The target is tRNA-specific adenosine deaminase from the Terrabacteria group.

Target sequence: MKKAFVEGCSGVKDHSYYMEMALEEARRAYAKGEVPIGAVLVIGDKVVAKAHNTREENQQALNHAEILVIKESCEKQGFWRLDNSYLYTTVEPCVMCSGAIVQARIENVIYGASDPKYGCCGSCIDLVGENKFNHQAKIISGVLEEECSILMKNFFKELRERKKK

Starting binder sequence: GLKLTEEDVDELIDELAFYFAYNDNAYEFMDILEEAIENGGDLEAVLENLDEEEYAEEYEEFKEIAREFLERKRAEQ

The two are predicted to dock like this:
């Protein structure tokens, strides 16, 4: 067994380990016909919440993976602040989710695929790391980027193929 | 004129993937791309018709991405 594999299995600060969990949530969204975005929230090396996009399933504009994990995490913690937290999401947060990140005081945002048009954690604009608000998060991008991007691309190619039939 | 293949359309979908995620209208955009294939791959003609519609502003980003894609494909000729 290679040393890197053992470290990945023990994975307390291995961003790829937690991003793979977010990807598994994204695959669950994929299977349901939802845009395949998943998220995981971690505090103290423990996964507090996992979720995936359910906007179409629940007909709720707010049901992005990030919003769902923030809501659940605050409920479980019994407190609105998520101090010392790591949010893992497969796609760069949009404007709505970036605002929620700031409001919840999330300290670390890790994402897989960048969104050049609508990403608000460094691509289109940076609302969480370099802002004039009362909270800033550390941003890490590109974790399992290719896997996260391919899942998004395949989802829309599958939609096209189903429509042709 | 430039004629897009099925493979060119799939490549364009790769470039639009995150835009589709935001706009909720993935099926409608697939209709637009399928129309281009039915018109012999002439996406520019389809986009010109879209420019003339009353709600054309809702598709401005889609049209920008599609036209940039067409420019790159023309340069490959």
């Amino acid at each position: 067994m290679k040393k890197a594999f053992v470290e990945g299995c023990s994975g307390v600060k291995d961003h790829s380990y937690y991003m793979e969990m977010a990807l598994e949530e994204a695959r669950r969204a994929y299977a349901k016909g939802e845009v395949p975005i998943g998220a995981v929230l971690v505090i103290g090396d423990k996964v507090v919440a996992k979720a995936h996009n359910t906007r179409e399933e629940n007909q709720q504009a707010l049901n992005h993976a990030e919003i769902l994990v923030i809501k659940e995490s605050c409920e479980k913690q019994g407190f609105w602040r998520l101090d010392n937290s790591y949010l893992y999401t497969t796609v760069e947060p949009c404007v709505m989710c970036s605002g929620a990140i700031v409001q919840a005081r999330i300290e670390n945002v890790i994402y897989g695929a960048s969104d050049p048009k609508y990403g608000c954690c460094g691509s289109c604009i940076d609302l969480v790391g370099e802002n004039k608000f009362n909270h800033q998060a550390k941003i890490i991008s590109g974790v399992l980027e290719e896997e996260c991007s391919i899942l998004m691309k395949n989802f829309f190619k599958e939609l096209r193929e189903r429509k042709k039939k | 004129g430039l004629k897009l293949t099925e493979e060119d359309v799939d490549e364009l979908i790769d470039e639009l993937a995150f835009y589709f995620a935001y706009n909720d209208n993935a099926y409608e955009f697939m209709d637009i791309l399928e129309e281009a294939i039915e018109n012999g791959g002439d996406l520019e003609a389809v986009l010109e018709n879209l420019d003339e519609e009353e709600y054309a502003e809702e598709y401005e980003e889609f049209k920008e991405i599609a036209r940039e894609f067409l420019e790159r494909k023309r340069a490959e000729q």

Every structure and effect described here comes from a model's prediction of the interface, not from measurement.

## Variant 1: position 20

Changing F to M at position 20, in the binder's first helix, is predicted to be severely damaging. F20 rests against target F156, whereas the methionine variant cannot be placed on the target with confidence. Both side chains are hydrophobic, so the flat, rigid shape of the ring probably matters. F20 stays.

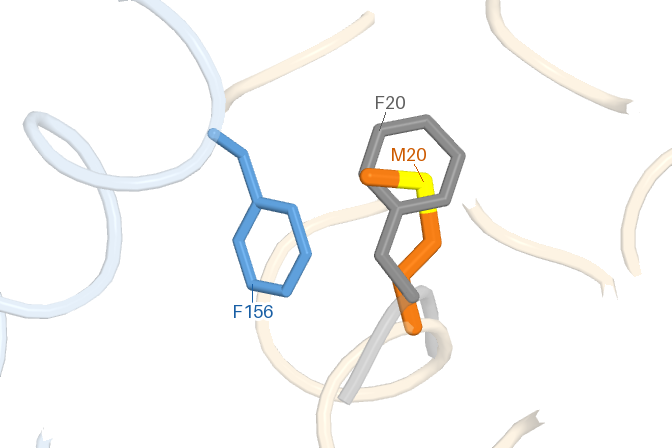
F to M at position 20 beside target F156, with the old side chain gray, the new one orange and the target residue blue. Only one of the repeated predictions is pictured each time, with dashes for its possible hydrogen bonds; the text follows the consensus of the predictions, so the two can differ.

## Variant 2: position 34

Predicted affinity rises with E to D at position 34, in helix 2. E34 forms a salt bridge with target R160 and lies against target K164. Aspartate, one carbon shorter, pairs with both R160 and K163, suggesting that it positions the charge better among these basic residues. Elsewhere, binder A17, M30 and E64 gain contacts with target F156, L159 and K117, respectively. D34 is carried forward.

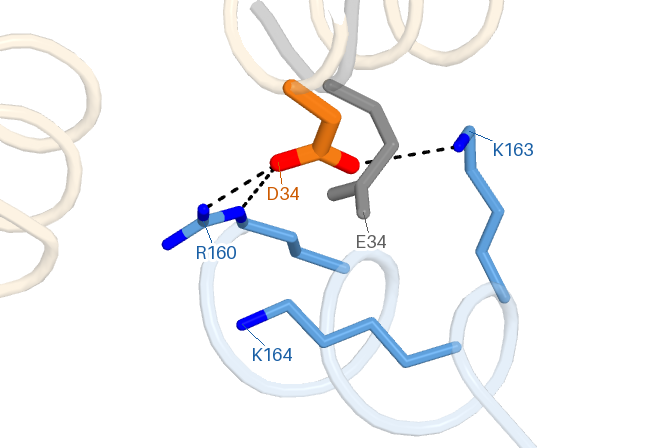
E to D at position 34, with target R160, K163 and K164.

## Variant 3: position 17

With A to G at position 17, the design is predicted to bind far worse. This helix 1 alanine sits against target K153 and F156, and without it no reliable binding arrangement emerges. Glycine removes the methyl group and loosens the backbone, so both packing and helix stability may suffer. A17 is retained.

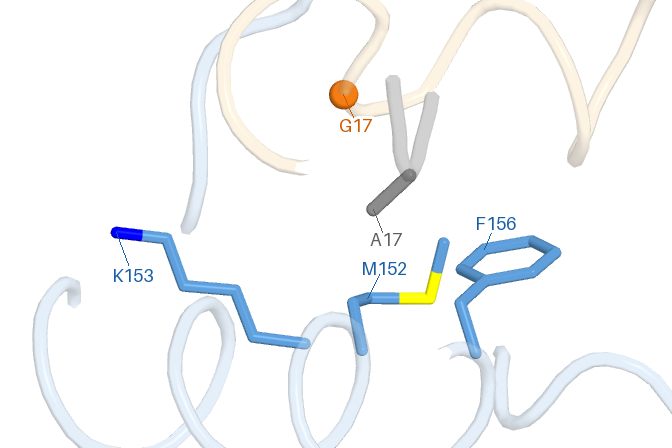
A to G at position 17, with target M152, K153 and F156.

## Variant 4: position 18

The edit F to Q at position 18 is predicted to weaken binding greatly. From helix 1, F18 nestles among target V91, A113, D115 and M152. The glutamine variant has no dependable placement, plausibly because a polar amide is a poor substitute for a ring in this largely nonpolar site. The edit is discarded.

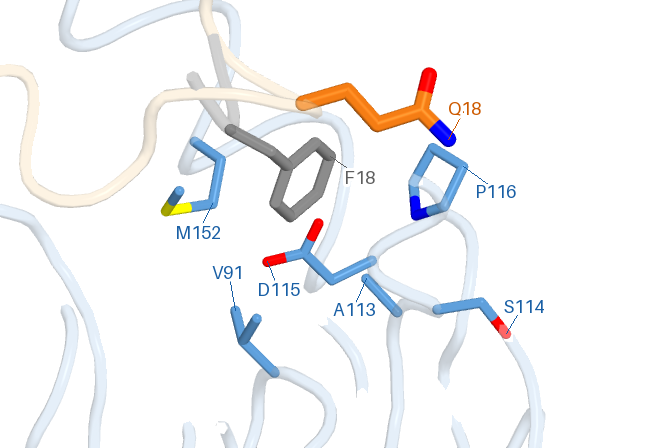
F to Q at position 18, overlaid on the earlier design's pose, with target residues including V91, A113, D115 and M152.

## Variant 5: position 30

Predicted affinity falls with M to W at position 30, in helix 2. Both side chains touch target F156, L159, R160 and K163. However, binder V9 loses its contact with target R160, and binder I13 its contact with target F156. The bulky double ring may fit only at the expense of helix 1 packing. The edit is not kept.

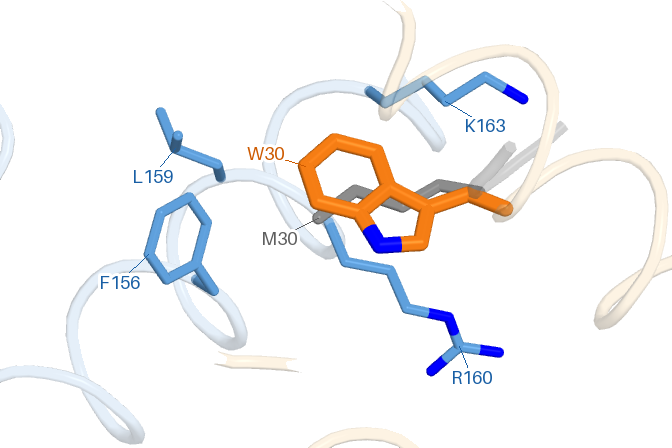
M to W at position 30, with target F156, L159, R160 and K163.

## Variant 6: position 30

Changing M to V at position 30 is predicted to be damaging. Methionine reaches target F156, L159, R160 and K163, but valine reaches only R160, and the backbone hydrogen bond from binder A21 to target R55 also disappears. Valine is probably too short for this surface, and its branching is generally unfavorable in helices. This variant is set aside.

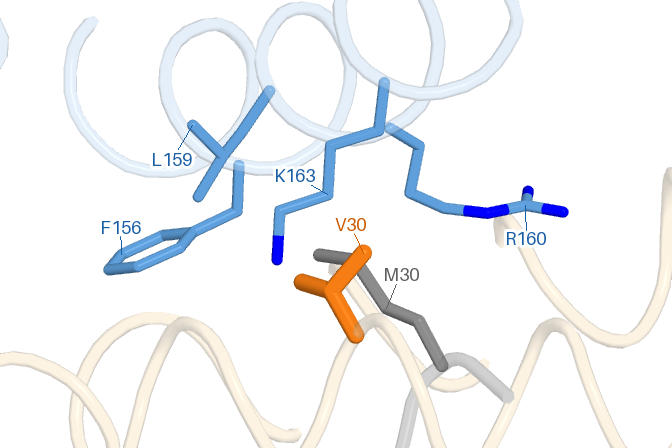
M to V at position 30, with target F156, L159, R160 and K163.

## Variant 7: position 30

The edit M to F at position 30 is predicted to strengthen binding. Phenylalanine preserves the contacts with target F156, L159, R160 and K163, while binder I13 gains one with target K157. A single rigid ring may fill the space more snugly than methionine without disturbing its neighbors as tryptophan does. The best design so far now carries F30 and D34.

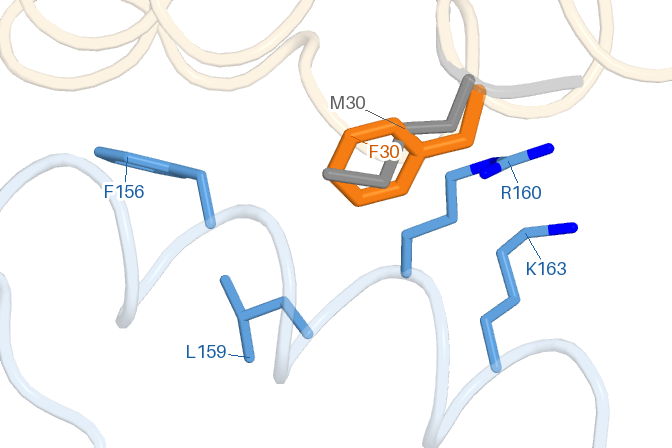
M to F at position 30, with target F156, L159, R160 and K163.

## Variant 8: position 22

In helix 1, Y to L at position 22 is predicted to be tolerated, with essentially no change. Tyrosine lies against target C94 and Y118. Leucine retains the Y118 contact and makes a backbone hydrogen bond to target R55, while binder N23 loses its hydrogen bond to target Y118. These gains and losses may cancel. With no advantage to the edit, Y22 remains.

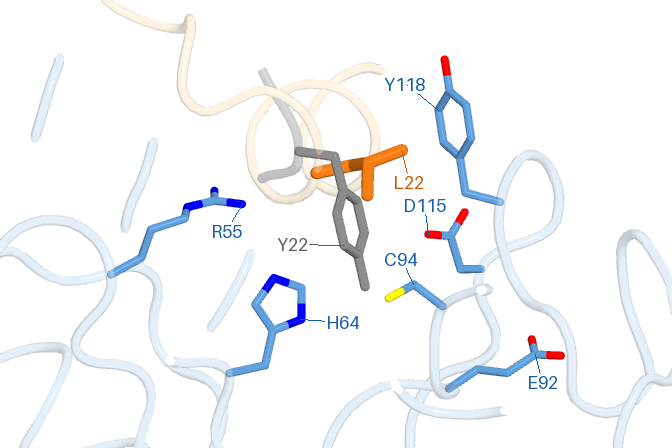
Y to L at position 22, with target residues including R55, C94 and Y118.

## Variant 9: position 19

Predicted affinity rises sharply with Y to F at position 19, also in helix 1. The tyrosine leans on target Y118, whereas phenylalanine only grazes it, so the contacts do not explain the gain. One possibility is that the hydroxyl is costly to shield from water here. F19 joins F30 and D34 in the best design so far.

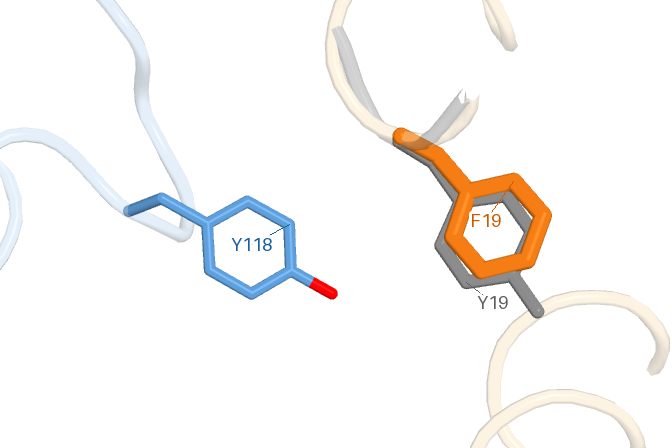
Y to F at position 19, with target Y118.

## Variant 10: position 24

Changing D to L at position 24, in the loop after helix 1, is predicted to be highly damaging. D24 touches target R55 and E56 and forms a salt bridge with R55. Leucine makes no consistent target contact, and the bridge from binder E64 to target K117 is lost too. The attraction to R55 apparently outweighs any repulsion from E56. D24 stays.

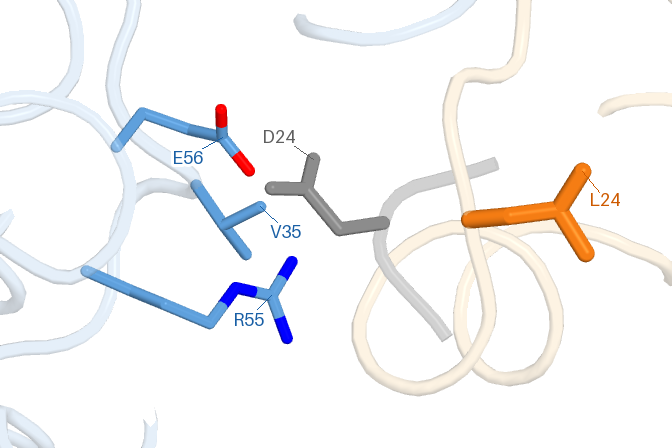
D to L at position 24, with target V35, R55 and E56.

## Variant 11: position 14

The variant with D to Q at position 14 is predicted to bind worse. Either residue on helix 1 can rest against target K153, but neutral glutamine cannot maintain aspartate's salt bridge with target K157. Binder I13 also loses touch with that lysine. Polarity alone seems insufficient beside these positive charges, and D14 is kept.

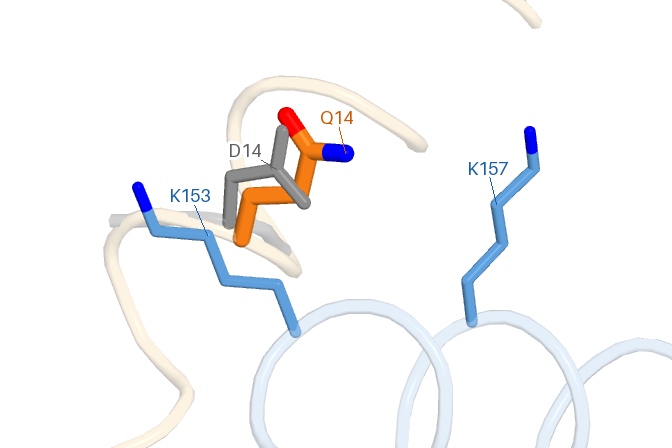
D to Q at position 14, with target K153 and K157.

## Variant 12: position 21

Near the end of helix 1, A to Y at position 21 is predicted to weaken binding. Both residues make a backbone hydrogen bond to target R55. Tyrosine trades alanine's contact with target F156 for contacts with V35 and I37 and a hydrogen bond to H64. Meanwhile, binder D24 loses its salt bridge to target R55, and binder A17 and A26 part from target K153 and F156, respectively. The new interactions seem not to repay this disruption, so A21 remains.

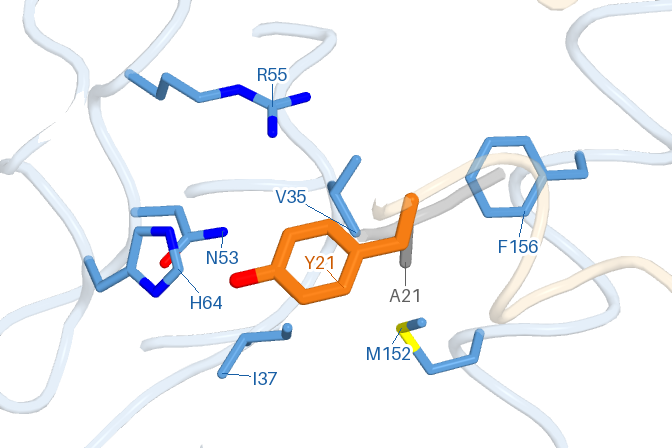
A to Y at position 21, with target residues including V35, I37, R55, H64 and F156.

## Variant 13: position 6

Predicted affinity falls steeply with E to Y at position 6, early in helix 1. Glutamate forms salt bridges with target R160 and K164, whereas tyrosine merely brushes K164. Farther away, binder D24 loses its bridge to target R55, and binder A26 its contact with target F156. The charge may help hold the whole helix in position. E6 is retained.

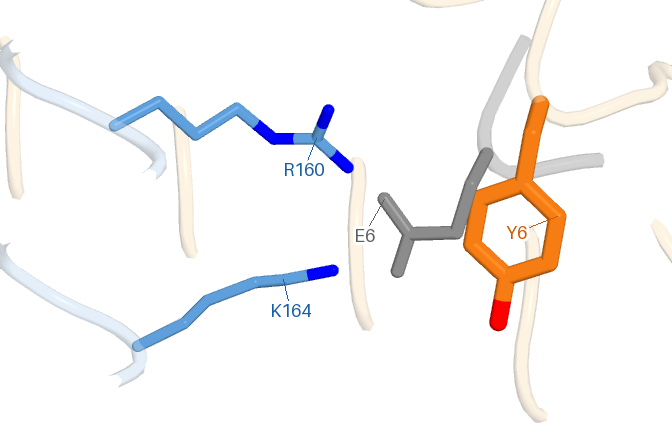
E to Y at position 6, with target R160 and K164.

## Variant 14: position 30

Reverting F to M at position 30, now with F19 present, is predicted to be damaging. Target F156, L159, R160 and K163 remain in contact, but binder I13 separates from target K157 and binder D24 loses its bridge to target R55. The preference for phenylalanine thus holds in a second background, although both side chains have the same partners. F30 stays.

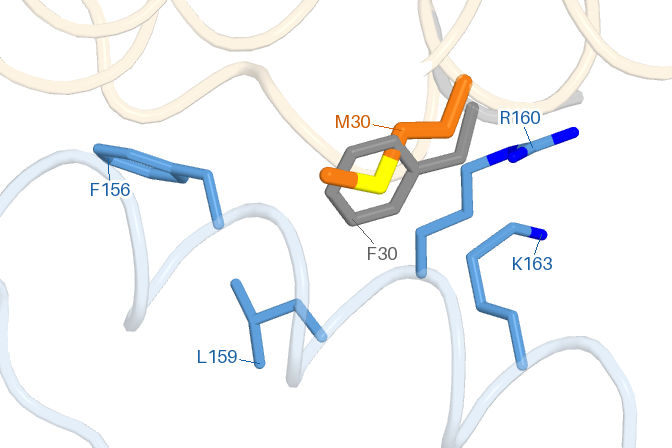
F to M at position 30, with target F156, L159, R160 and K163.

## Variant 15: position 18

The edit F to Y at position 18 leaves predicted affinity about level. Tyrosine keeps phenylalanine's contacts with target V91, D115 and M152, giving up the one with A113. Taken with the glutamine variant, this suggests that the site favors an aromatic ring and has room for a hydroxyl. The best design so far keeps F18.

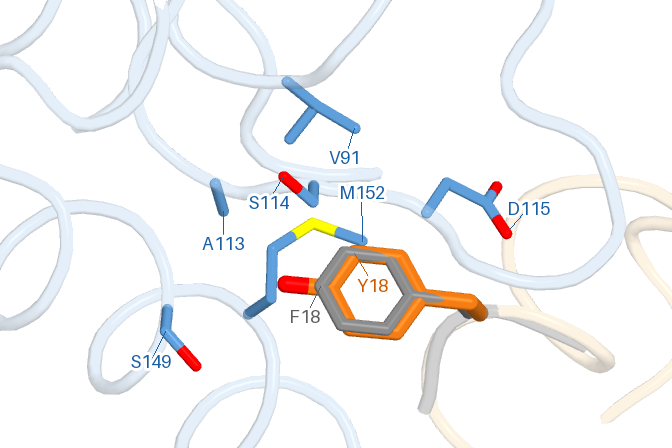
F to Y at position 18, with target residues including V91, A113, D115 and M152.

## Variant 16: position 21

With A to V at position 21, the design is predicted to bind much worse. Valine keeps alanine's interactions with target R55 and F156 and adds contacts with target V35 and M152. Yet, as with tyrosine here, binder D24 loses its bridge to R55 and binder A26 leaves F156. Extra bulk probably pushes the adjoining loop and helix out of place. A21 is kept.

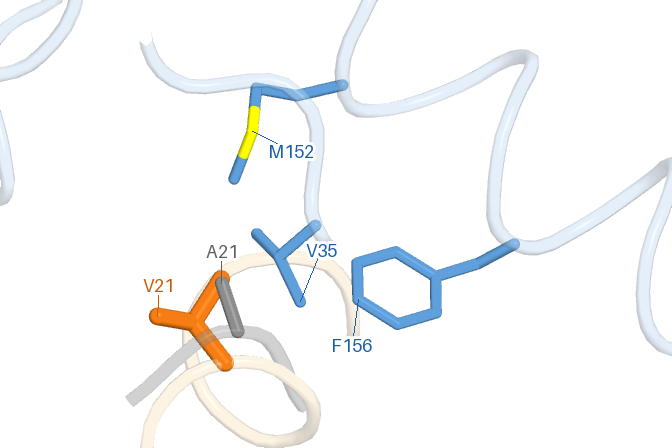
A to V at position 21, with target V35, M152 and F156.

## Variant 17: position 30

Changing F to G at position 30 is predicted to weaken binding drastically. Where the ring spans target F156, L159, R160 and K163, glycine scarcely reaches F156 and R160. Binder E6, D10 and A17 also lose interactions with target K164, K157 and F156, respectively. New contacts at binder F19 and Y22 apparently cannot offset the likely cavity and more flexible helix. The edit is dropped.

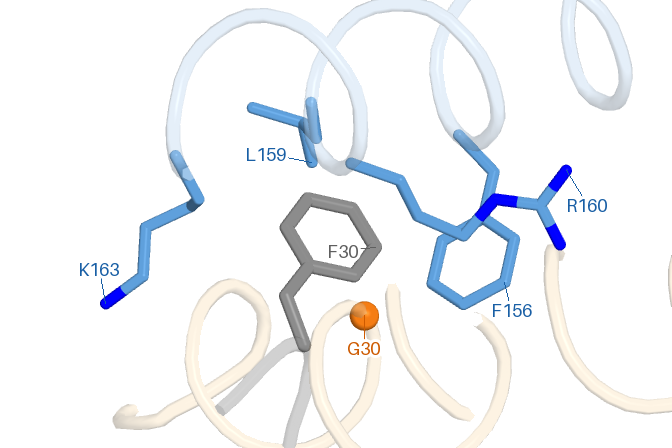
F to G at position 30, with target F156, L159, R160 and K163.

## What the predictions favor

The best design overall is variant 9, which combines Y to F at position 19, M to F at position 30 and E to D at position 34. It is predicted to bind far better than the starting design, and its interface is modelled with confidence.

Final binder sequence: GLKLTEEDVDELIDELAFFFAYNDNAYEFFDILDEAIENGGDLEAVLENLDEEEYAEEYEEFKEIAREFLERKRAEQ

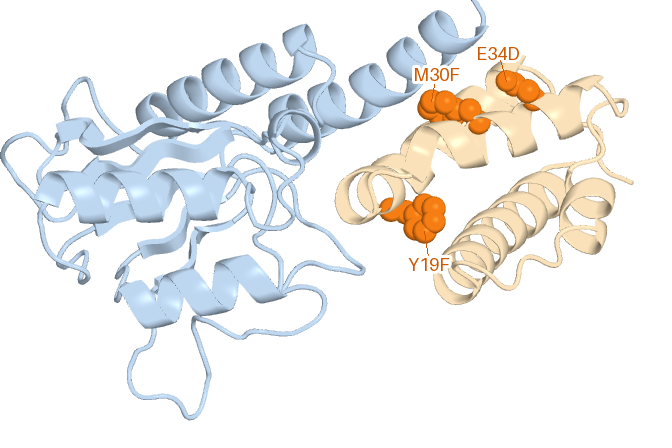
The final complex, with the target pale blue, the binder pale orange and side chains that differ from the start as orange spheres.

The predictions favor aromatic packing around target F156, supplied by binder F20 and F30. At position 30, phenylalanine outperforms both larger tryptophan and smaller methionine, valine and glycine. The site formed by target V91, D115 and M152 accepts F or Y at binder position 18, but not Q. Position 19 strongly favors F over Y for reasons that remain unclear, while position 22 accepts Y or L.

Around this core, the predictions favor acidic side chains facing the target's positive charges: binder E6 toward target R160 and K164, D14 toward K157, D24 toward R55, and D34 toward R160. Alanine is preferred at binder positions 17 and 21, where helix 1 comes close to the target.

The edits to avoid, on these predictions, are neutral replacements for the acids at positions 6, 14 and 24, glycine at 17 or 30, and added bulk at 21, where new local contacts come with the loss of others nearby.